The chemical problem at this site is how to cover small hydrophobic patches while satisfying the arginines, histidines and backbone groups around them. Polar groups pay a price for losing their water, so a binder that covers them generally has to supply partners. The target is a formylmethanofuran dehydrogenase subunit E domain-containing protein from Thermodesulfobacteriota, possibly just one domain of it, and the binder is a 93-residue helical minibinder. Nothing here is measured: all structures and effects on binding are computed predictions.

Target sequence: MRSDASPELFDLLARLHGHRCPMSILGARLGLAAVEALAPLPDRKRRGRYLHRTCALDGVQVTTGCTLGNGNLEVVPRGRHRLELGLEGEPLRVAAELTEEALARGRAWLEAGRDEAILRALERCDPDEILRVERIG

Starting binder: MSEAEILNKLIQNGEVIFMLETMDNAKQLRKMFKSYFKHLGIDKDVDKLSDDEIKEMARELIELELKRLDEYDLEEVEEYKEELREKIEKLSN

In silico complex, binder last:
Amino acid sequence: MRSDASPELFDLLARLHGHRCPMSILGARLGLAAVEALAPLPDRKRRGRYLHRTCALDGVQVTTGCTLGNGNLEVVPRGRHRLELGLEGEPLRVAAELTEEALARGRAWLEAGRDEAILRALERCDPDEILRVERIG
Amino acid sequence: MSEAEILNKLIQNGEVIFMLETMDNAKQLRKMFKSYFKHLGIDKDVDKLSDDEIKEMARELIELELKRLDEYDLEEVEEYKEELREKIEKLSN
């Protein structure tokens, strides 16, 4: 499974979020990467912690199924662009965190007058350019 | 629209705090404020604000975020709050 998600996912995210922006897109990229690393247990619910309070939350919720509404997403705003994910009732097992390059691209988007080409690149680029995944439990 | 209403509208946009964390000077901050005022429909001319007023607005936004973070009783959040206080000091010079 590729972690560079279908165009349909990002179109859905934009409708949910209300616009396209780097943080919402990067949140989805984090969620896809973390879900892939967690391994496929199709009948088990996930739980997660996101370590900041930004637009990325919508991307994380759409991709992981962990939401504030269903009680499976905890937000701990400590200034890190990091998602920790596991199975409900178990310790968190994986983390995905944005690189400095991802953050720099988000700033470049704003500096370039909200350039849509930068957003499309964030949707499509190799995950290794924008995030790192690690096992934590 | 009052100053308080403008600040609340800005801080509720989850990208604004991200930009504030990484911007150190009035030139960067002015460009950011111009972009988000336009995006959010805020009817105020950012180009009429002095560099000092731009930095003050950034500090006021960070102070507002610090108050919002008071909802959390976690050491991890306290460490982040200290980082934000340091940012306020940097913007004072």
């Amino acid at each position: 499974m590729r972690s560079d998600a279908s165009p349909e996912l990002f179109d859905l995210l934009a409708r949910l979020h209300g616009h396209r922006c780097p943080m919402s897109i990067l949140g989805a990229r984090l969620g896809l990467a973390a879900v892939e690393a967690l391994a496929p247990l199709p009948d088990r619910k996930r739980r997660g912690r996101y370590l900041h309070r930004t637009c990325a939350l919508d991307g994380v919720q759409v991709t992981t199924g962990c939401t504030l509404g269903n009680g499976n997403l905890e937000v701990v705003p400590r200034g890190r662009h990091r998602l920790e994910l596991g199975l409900e009732g178990e310790p968190l097992r994986v983390a995905a965190e944005l690189t400095e390059e991802a953050l720099a691209r988000g700033r470049a988007w704003l500096e370039a007058g909200r350039d849509e080409a930068i957003l499309r690149a964030l949707e499509r680029c190799d995950p290794d350019e924008i995030l790192r995944v690690e096992r934590i439990g | 629209m009052s100053e308080a209403e403008i600040l609340n509208k800005l801080i509720q946009n989850g990208e604004v705090i991200f930009m504030l964390e990484t911007m150190d000077n009035a030139k960067q901050l002015r460009k950011m404020f111009k972009s988000y005022f336009k995006h959010l429909g805020i009817d105020k001319d950012v180009d009429k604000l002095s560099d000092d007023e731009i930095k003050e607005m950034a500090r006021e936004l960070i102070e507002l975020e610090l108050k919002r973070l008071d909802e959390y009783d976690l050491e991890e959040v306290e460490e982040y709050k200290e980082e934000l206080r340091e940012k306020i000091e940097k913007l004072s010079n």

At the start, the binder's second helix lies across target C21, M23, C55 and R107, and its third helix meets target L110 and R114. The fourth and fifth helices reach the target loops around R53 and P77. Edits always refer to binder residues. Each mutant is built on and compared with the template, meaning the best design at that point.

## Mutant 1: E21Y

E21Y gives a much poorer predicted binder. Binder E21, on the second helix, hydrogen bonds to target H52, whereas the tyrosine finds no lasting partner. New contacts appear between binder F18 and target H81, and between binder E79 and target R78, but they do not compensate. The likely explanation is that a flexible carboxylate can meet the histidine in a way that a bulky ring cannot. The template keeps E21.

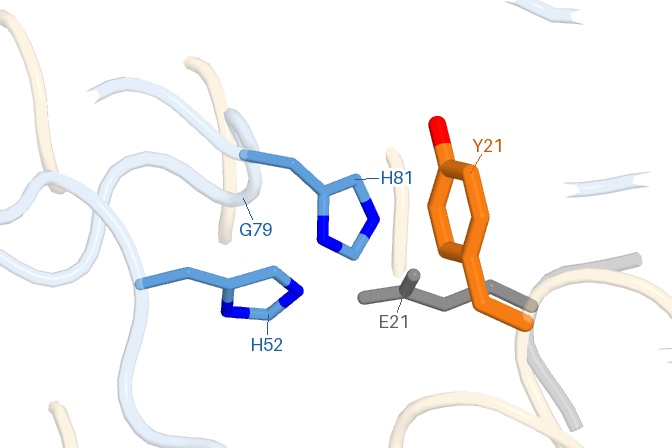
E21Y beside target H52, G79 and H81, with the old side chain in gray, the new one in orange and target residues in blue. Throughout, dashed lines are the polar contacts of just the one model drawn; a bond that most other predictions lack is treated as absent in the text.

## Mutant 2: Q12N

With Q12N, predicted binding is essentially unchanged. Position 12 is on the binder's first helix, and neither amide has a steady contact with the target, so shortening the side chain presumably has little to disturb. The edit is not adopted here.

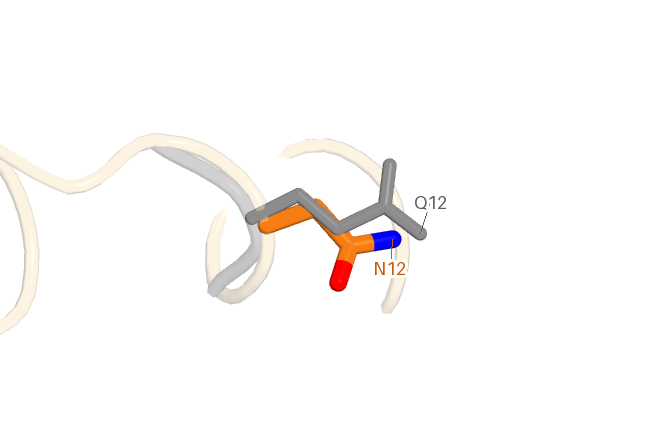
Q12N, with no target residue near enough to be drawn.

## Mutant 3: L74I

The L74I mutant is about as good a predicted binder as the template. Binder L74, on the fifth helix, rests against target V76, which isoleucine only grazes. Elsewhere, binder E79 gains a salt bridge to target R78 and binder E15 loses contact with target C55. These changes may cancel, or each may matter little. The template stays as it is.

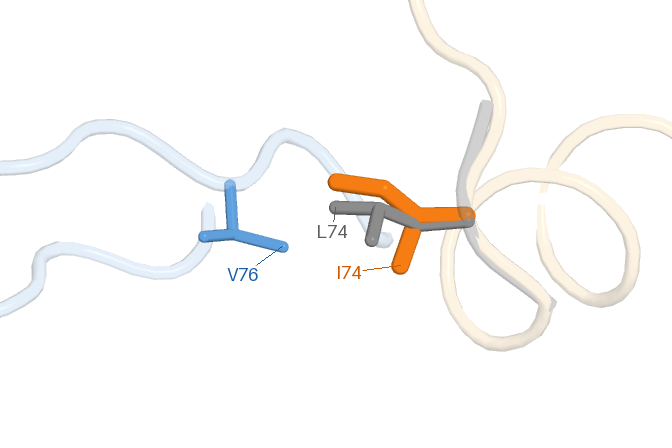
L74I next to target V76.

## Mutant 4: G14D, Y36I and E65Y

Combining G14D, Y36I and E65Y makes a poorer predicted binder. In the loop before the binder's second helix, D14 settles against target T54 and C55 and hydrogen bonds to the C55 backbone, where glycine had only a faint contact. However, binder I36 gives up the tyrosine's packing against target L110 and R114, and binder Y65 loses the glutamate's salt bridge to target R53. Binder E15 also trades target C21 and C55 for a salt bridge to R114.

The losses plausibly outweigh the gain in the loop, though no single edit can be blamed. None is kept.

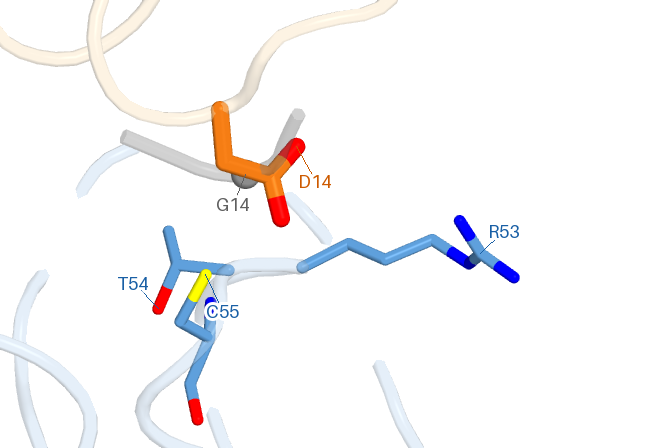
G14D with target R53, T54 and C55.

## Mutant 5: Y72F

Y72F leaves the design neither a better nor a poorer predicted binder. From a binder loop, both rings lie against target P77. Aromatic faces pair well with proline, and the tyrosine hydroxyl appears to add little. The template retains Y72.

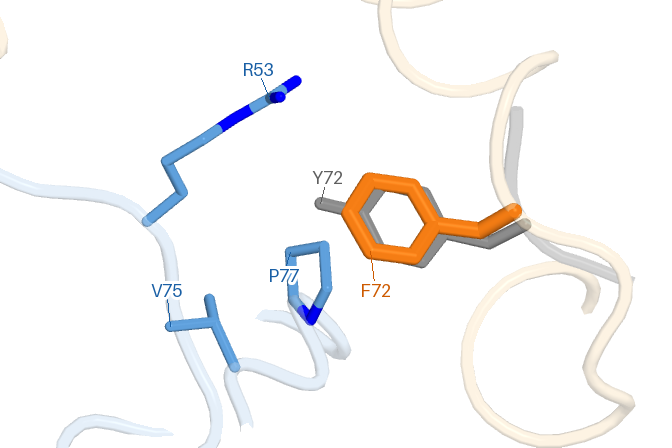
Y72F with target R53, V75 and P77.

## Mutant 6: M32Y, Y72H and Y80F

The mutant carrying M32Y, Y72H and Y80F is a far poorer predicted binder. It cannot be placed reliably on the target, so there are no new contacts to interpret. In the template, binder M32 touches target L110, binder Y72 covers target P77, and binder Y80 lies along target H52, R78 and G79. Extra bulk at 32, a more polar ring at 72 or the missing hydroxyl at 80 could each contribute. All three edits are discarded.

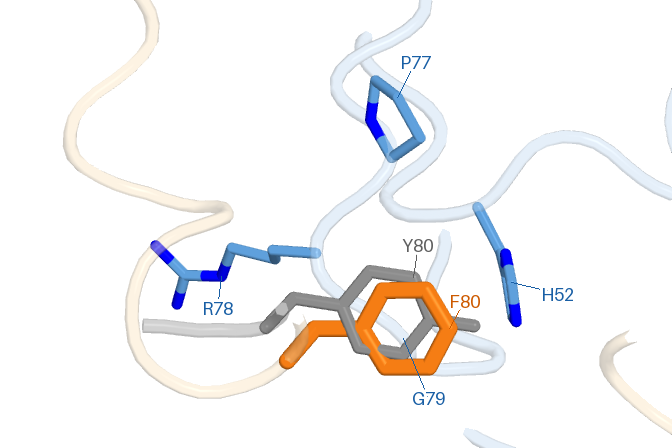
Y80F laid onto the template's pose, with target H52, P77, R78 and G79.

## Mutant 7: G14S, E76S and V77T

Together, G14S, E76S and V77T yield a poorer predicted binder. Binder S14 gains contact with target T54 and a hydrogen bond to the C55 backbone, while binder T77 sits against target P77 as valine did. The obvious loss is on the fifth helix, where binder E76 forms salt bridges with target R49 and R78. Short, neutral serine cannot replace them, which is a plausible cause, although the edit is not tested alone. The template is unchanged.

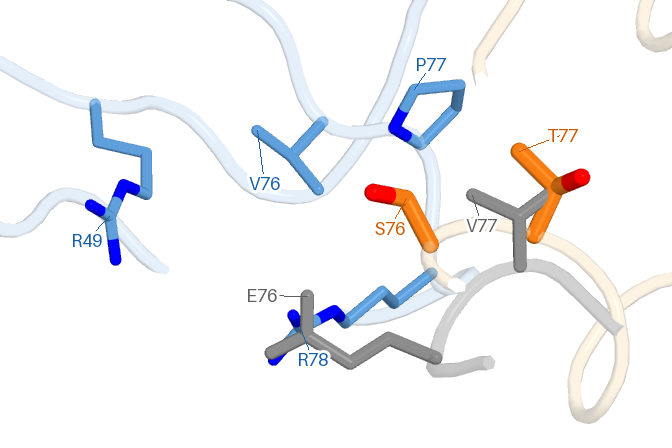
E76S and V77T with target R49, V76, P77 and R78.

## Mutant 8: S35N and H39K

S35N with H39K produces a much poorer predicted binder. On the template's third helix, S35 touches target L110 and hydrogen bonds to R114, while H39 leans on target H19 and R114. The asparagine merely brushes that arginine, and the lysine holds no steady contact. Binder residues 11, 12 and 17 pick up target R53, but binder E15, F18 and M32 each lose packing.

Asparagine may fit badly in the serine's space, and lysine may be repelled by target R114. Neither edit goes forward.

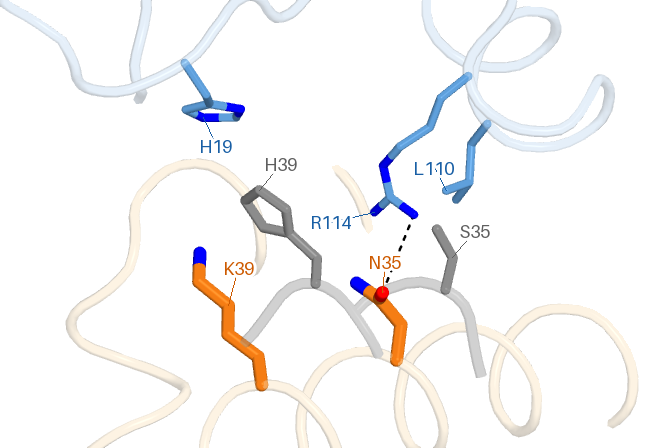
S35N and H39K with target H19, L110 and R114.

## Mutant 9: E15V and L69F

After E15V and L69F, the design is a far poorer predicted binder, and the model finds no trustworthy placement for it. In the template, binder E15 reaches among target C21, M23, C55 and W109, and binder L69, on the fourth helix, meets target P77. Valine lacks glutamate's reach and polarity and is less comfortable in a helix, while phenylalanine might crowd the proline. Without a reliable structure these remain guesses. Both edits are dropped.

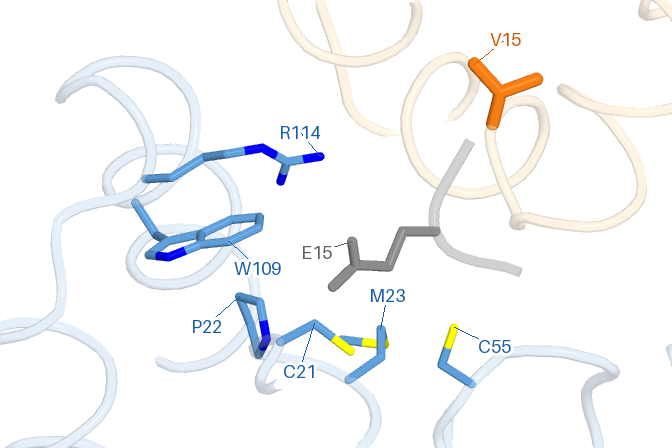
E15V laid onto the template's pose, with target C21, P22, M23, C55, W109 and R114.

## Mutant 10: M19Y

M19Y gives a better predicted binder. On the second helix, methionine lies against target R107 and L110. Tyrosine keeps the L110 contact, covers target G106 and hydrogen bonds to its backbone. Glycine leaves the main chain of a helix accessible, which probably suits a flat ring with a polar tip. Binder Q28 also gains a hydrogen bond to target E111, and binder E79 a salt bridge to target R78. As the only edit, M19Y earns the credit, and it enters the template.

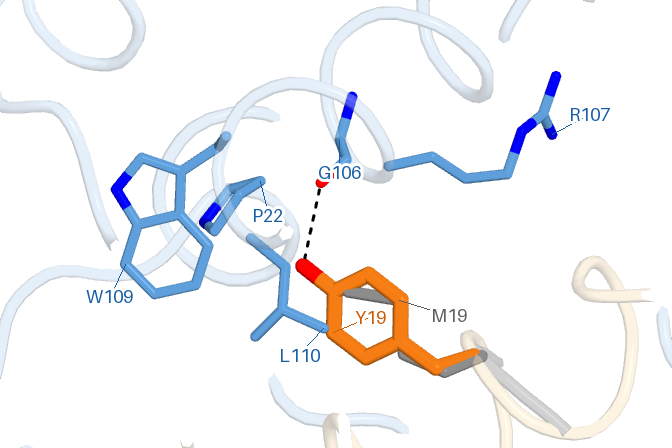
M19Y with target P22, G106, R107, W109 and L110.

## Mutant 11: H39Q and E76D

Adding H39Q and E76D makes a better predicted binder than the M19Y template. Binder Q39 exchanges the histidine's packing against target H19 and R114 for a hydrogen bond to R114. Binder D76 gives up the salt bridge to target R49 and forms one with R78, while its backbone hydrogen bonds to that same arginine. Elsewhere, binder F18 and E21 gain packing with target H81 and H52 respectively, and binder E79 loses its salt bridge.

A neutral amide and a short acid both seem well matched to their arginines, but their contributions cannot be separated. Both join the template.

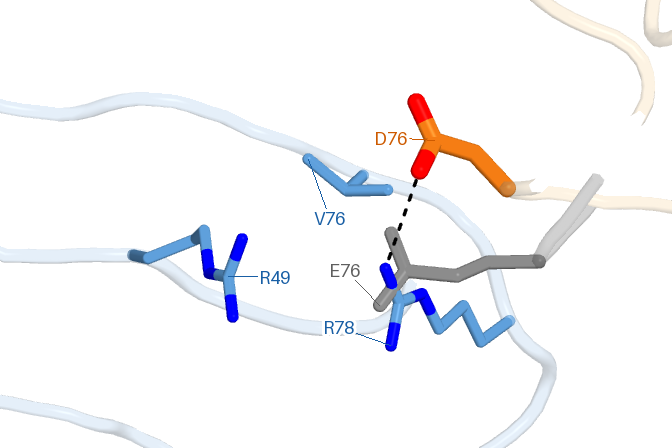
E76D with target R49, V76 and R78.

## Mutant 12: E65R and L69A

The pair E65R and L69A results in a much poorer predicted binder. Both sit on the fourth helix. Reversing the charge at 65 removes the salt bridge to target R53 and leaves only a glancing contact with H52, while alanine no longer reaches target P77. Losing a charge pair and a hydrophobic contact together probably loosens this helix's hold. The template keeps E65 and L69.

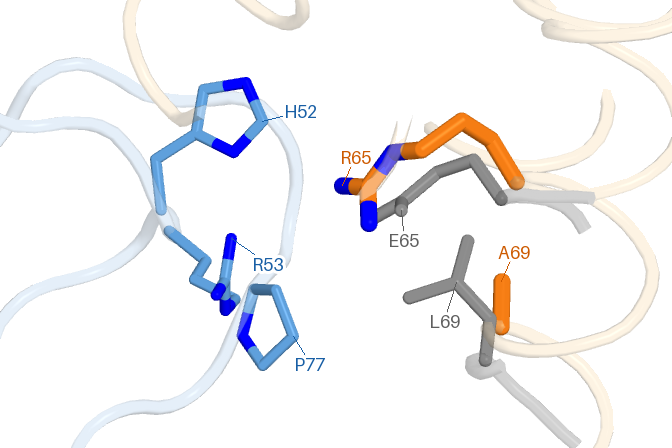
E65R and L69A with target H52, R53 and P77.

## Mutant 13: G14Y, E15R and T22S

With G14Y, E15R and T22S, the mutant is a far poorer predicted binder. Binder Y14 gains packing against target R53, T54 and L57. Binder R15 still touches target C55, but lacks the hydrogen bond to target H19 and the C21 contact that E15 makes in the current template. Binder S22 stays against target R107 without the threonine's hydrogen bond, and binder Y19 loses its hold on target G106.

The second helix seems to be unsettled, perhaps partly because arginine cannot stand in for an acid near the histidine. The edits are not retained.

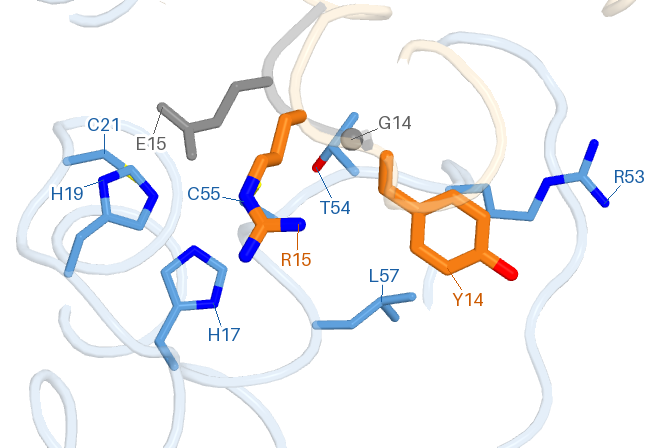
E15R and G14Y with target H17, H19, C21, R53, T54, C55 and L57.

## Mutant 14: F18E and T22E

F18E plus T22E is a much poorer predicted binder than the template. On the second helix, F18 spreads over target M23, H81, L103 and G106, of which glutamate keeps only M23. Binder E22 does form a salt bridge to target R107, while binder Q28 loses its hydrogen bond to target E111. Replacing a ring with a charge in a largely nonpolar patch likely costs more than the new ion pair returns. Neither edit is kept.

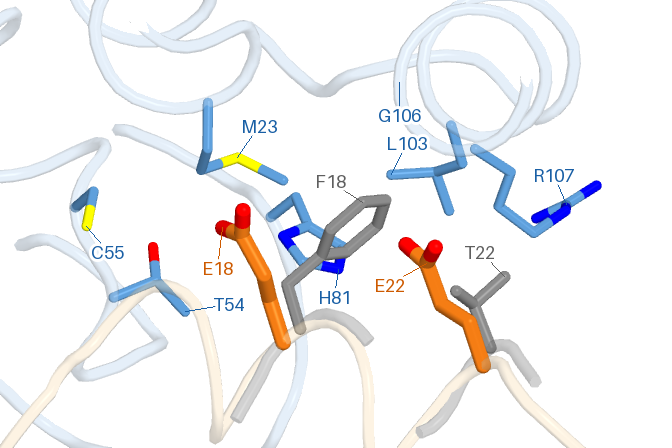
F18E and T22E with target M23, T54, C55, H81, L103, G106 and R107.

## Mutant 15: Q12N, G14R and K31L

Q12N, G14R and K31L together give a better predicted binder. Where glycine only skims the surface, binder R14 lies along target R53, T54 and C55 and hydrogen bonds to the R53 backbone. That brings two positive charges close, apparently at a tolerable cost. Binder L31 rests against target E111 as the lysine did, and binder N12 has no lasting contact.

Q12N alone made no real difference earlier, and G14R changes the contacts most, but a contribution from K31L cannot be excluded. All three enter the template.

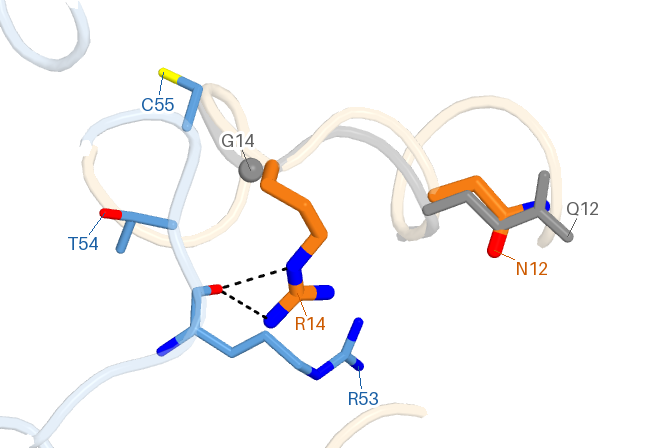
G14R and Q12N with target R53, T54 and C55.

## Mutant 16: Q39R, L69M and D76S

Introducing Q39R, L69M and D76S leaves a far poorer predicted binder. Binder R39 touches target H19 and R114, but replaces a hydrogen bond to R114 with a nearby like charge. Binder S76 keeps the backbone hydrogen bond to target R78 and loses the salt bridge and the V76 contact. Binder M69 still meets target P77, while binder R14, Y19 and T22 each lose an interaction. Worse charge matching at both target arginines is a reasonable reading, consistent with the mutants containing H39K and E76S. The template stands.

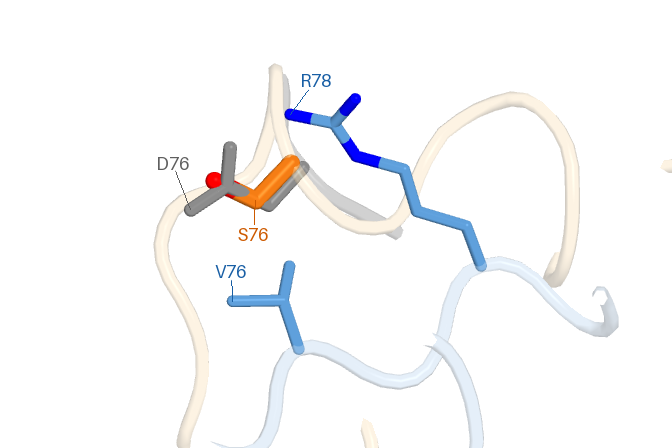
D76S with target V76 and R78.

## What the predictions favor

The best design overall is mutant 15, which carries Q12N, G14R, M19Y, K31L, H39Q and E76D. It is a much better predicted binder than the starting design, and its interface is modelled with confidence.

Final binder: MSEAEILNKLINNREVIFYLETMDNAKQLRLMFKSYFKQLGIDKDVDKLSDDEIKEMARELIELELKRLDEYDLEDVEEYKEELREKIEKLSN

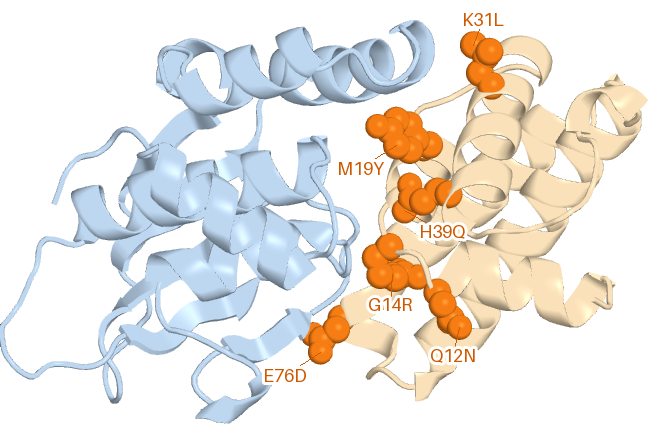
The whole final complex, with the target in pale blue, the binder in pale orange and side chains that differ from the start as orange spheres.

The clearest preferences, each backed by a single edit, are on the binder's second helix: tyrosine at 19 for target G106 and L110, and glutamate over tyrosine at 21 for target H52. Combined edits suggest also keeping E15 for target H19, C21 and C55, F18 for the patch at target M23 and L103, and T22 for target R107.

Around that helix, the predictions favor neutral hydrogen bonding side chains, binder S35 and Q39, facing target R114, and an acid at 76 facing target R78. Binder M32 and Y36 cover target L110, while binder L69, V77 and a ring at 72, either tyrosine or phenylalanine, cover target P77. Arginine at 14 appears to suit the target's R53 loop, although added contact from that position does not rescue mutants with losses elsewhere.

The changes to avoid, mostly inferred from grouped edits, are a positive charge at binder 39, a charge in place of F18, and removal of the acids at 15, 21 or 76. Both mutants replacing binder E65 also fare worse, though its salt bridge is not among the final contacts. Overall, the predictions favor a binder that keeps the hydrophobic patches covered while adding hydrogen bonds to the backbone and arginines beside them.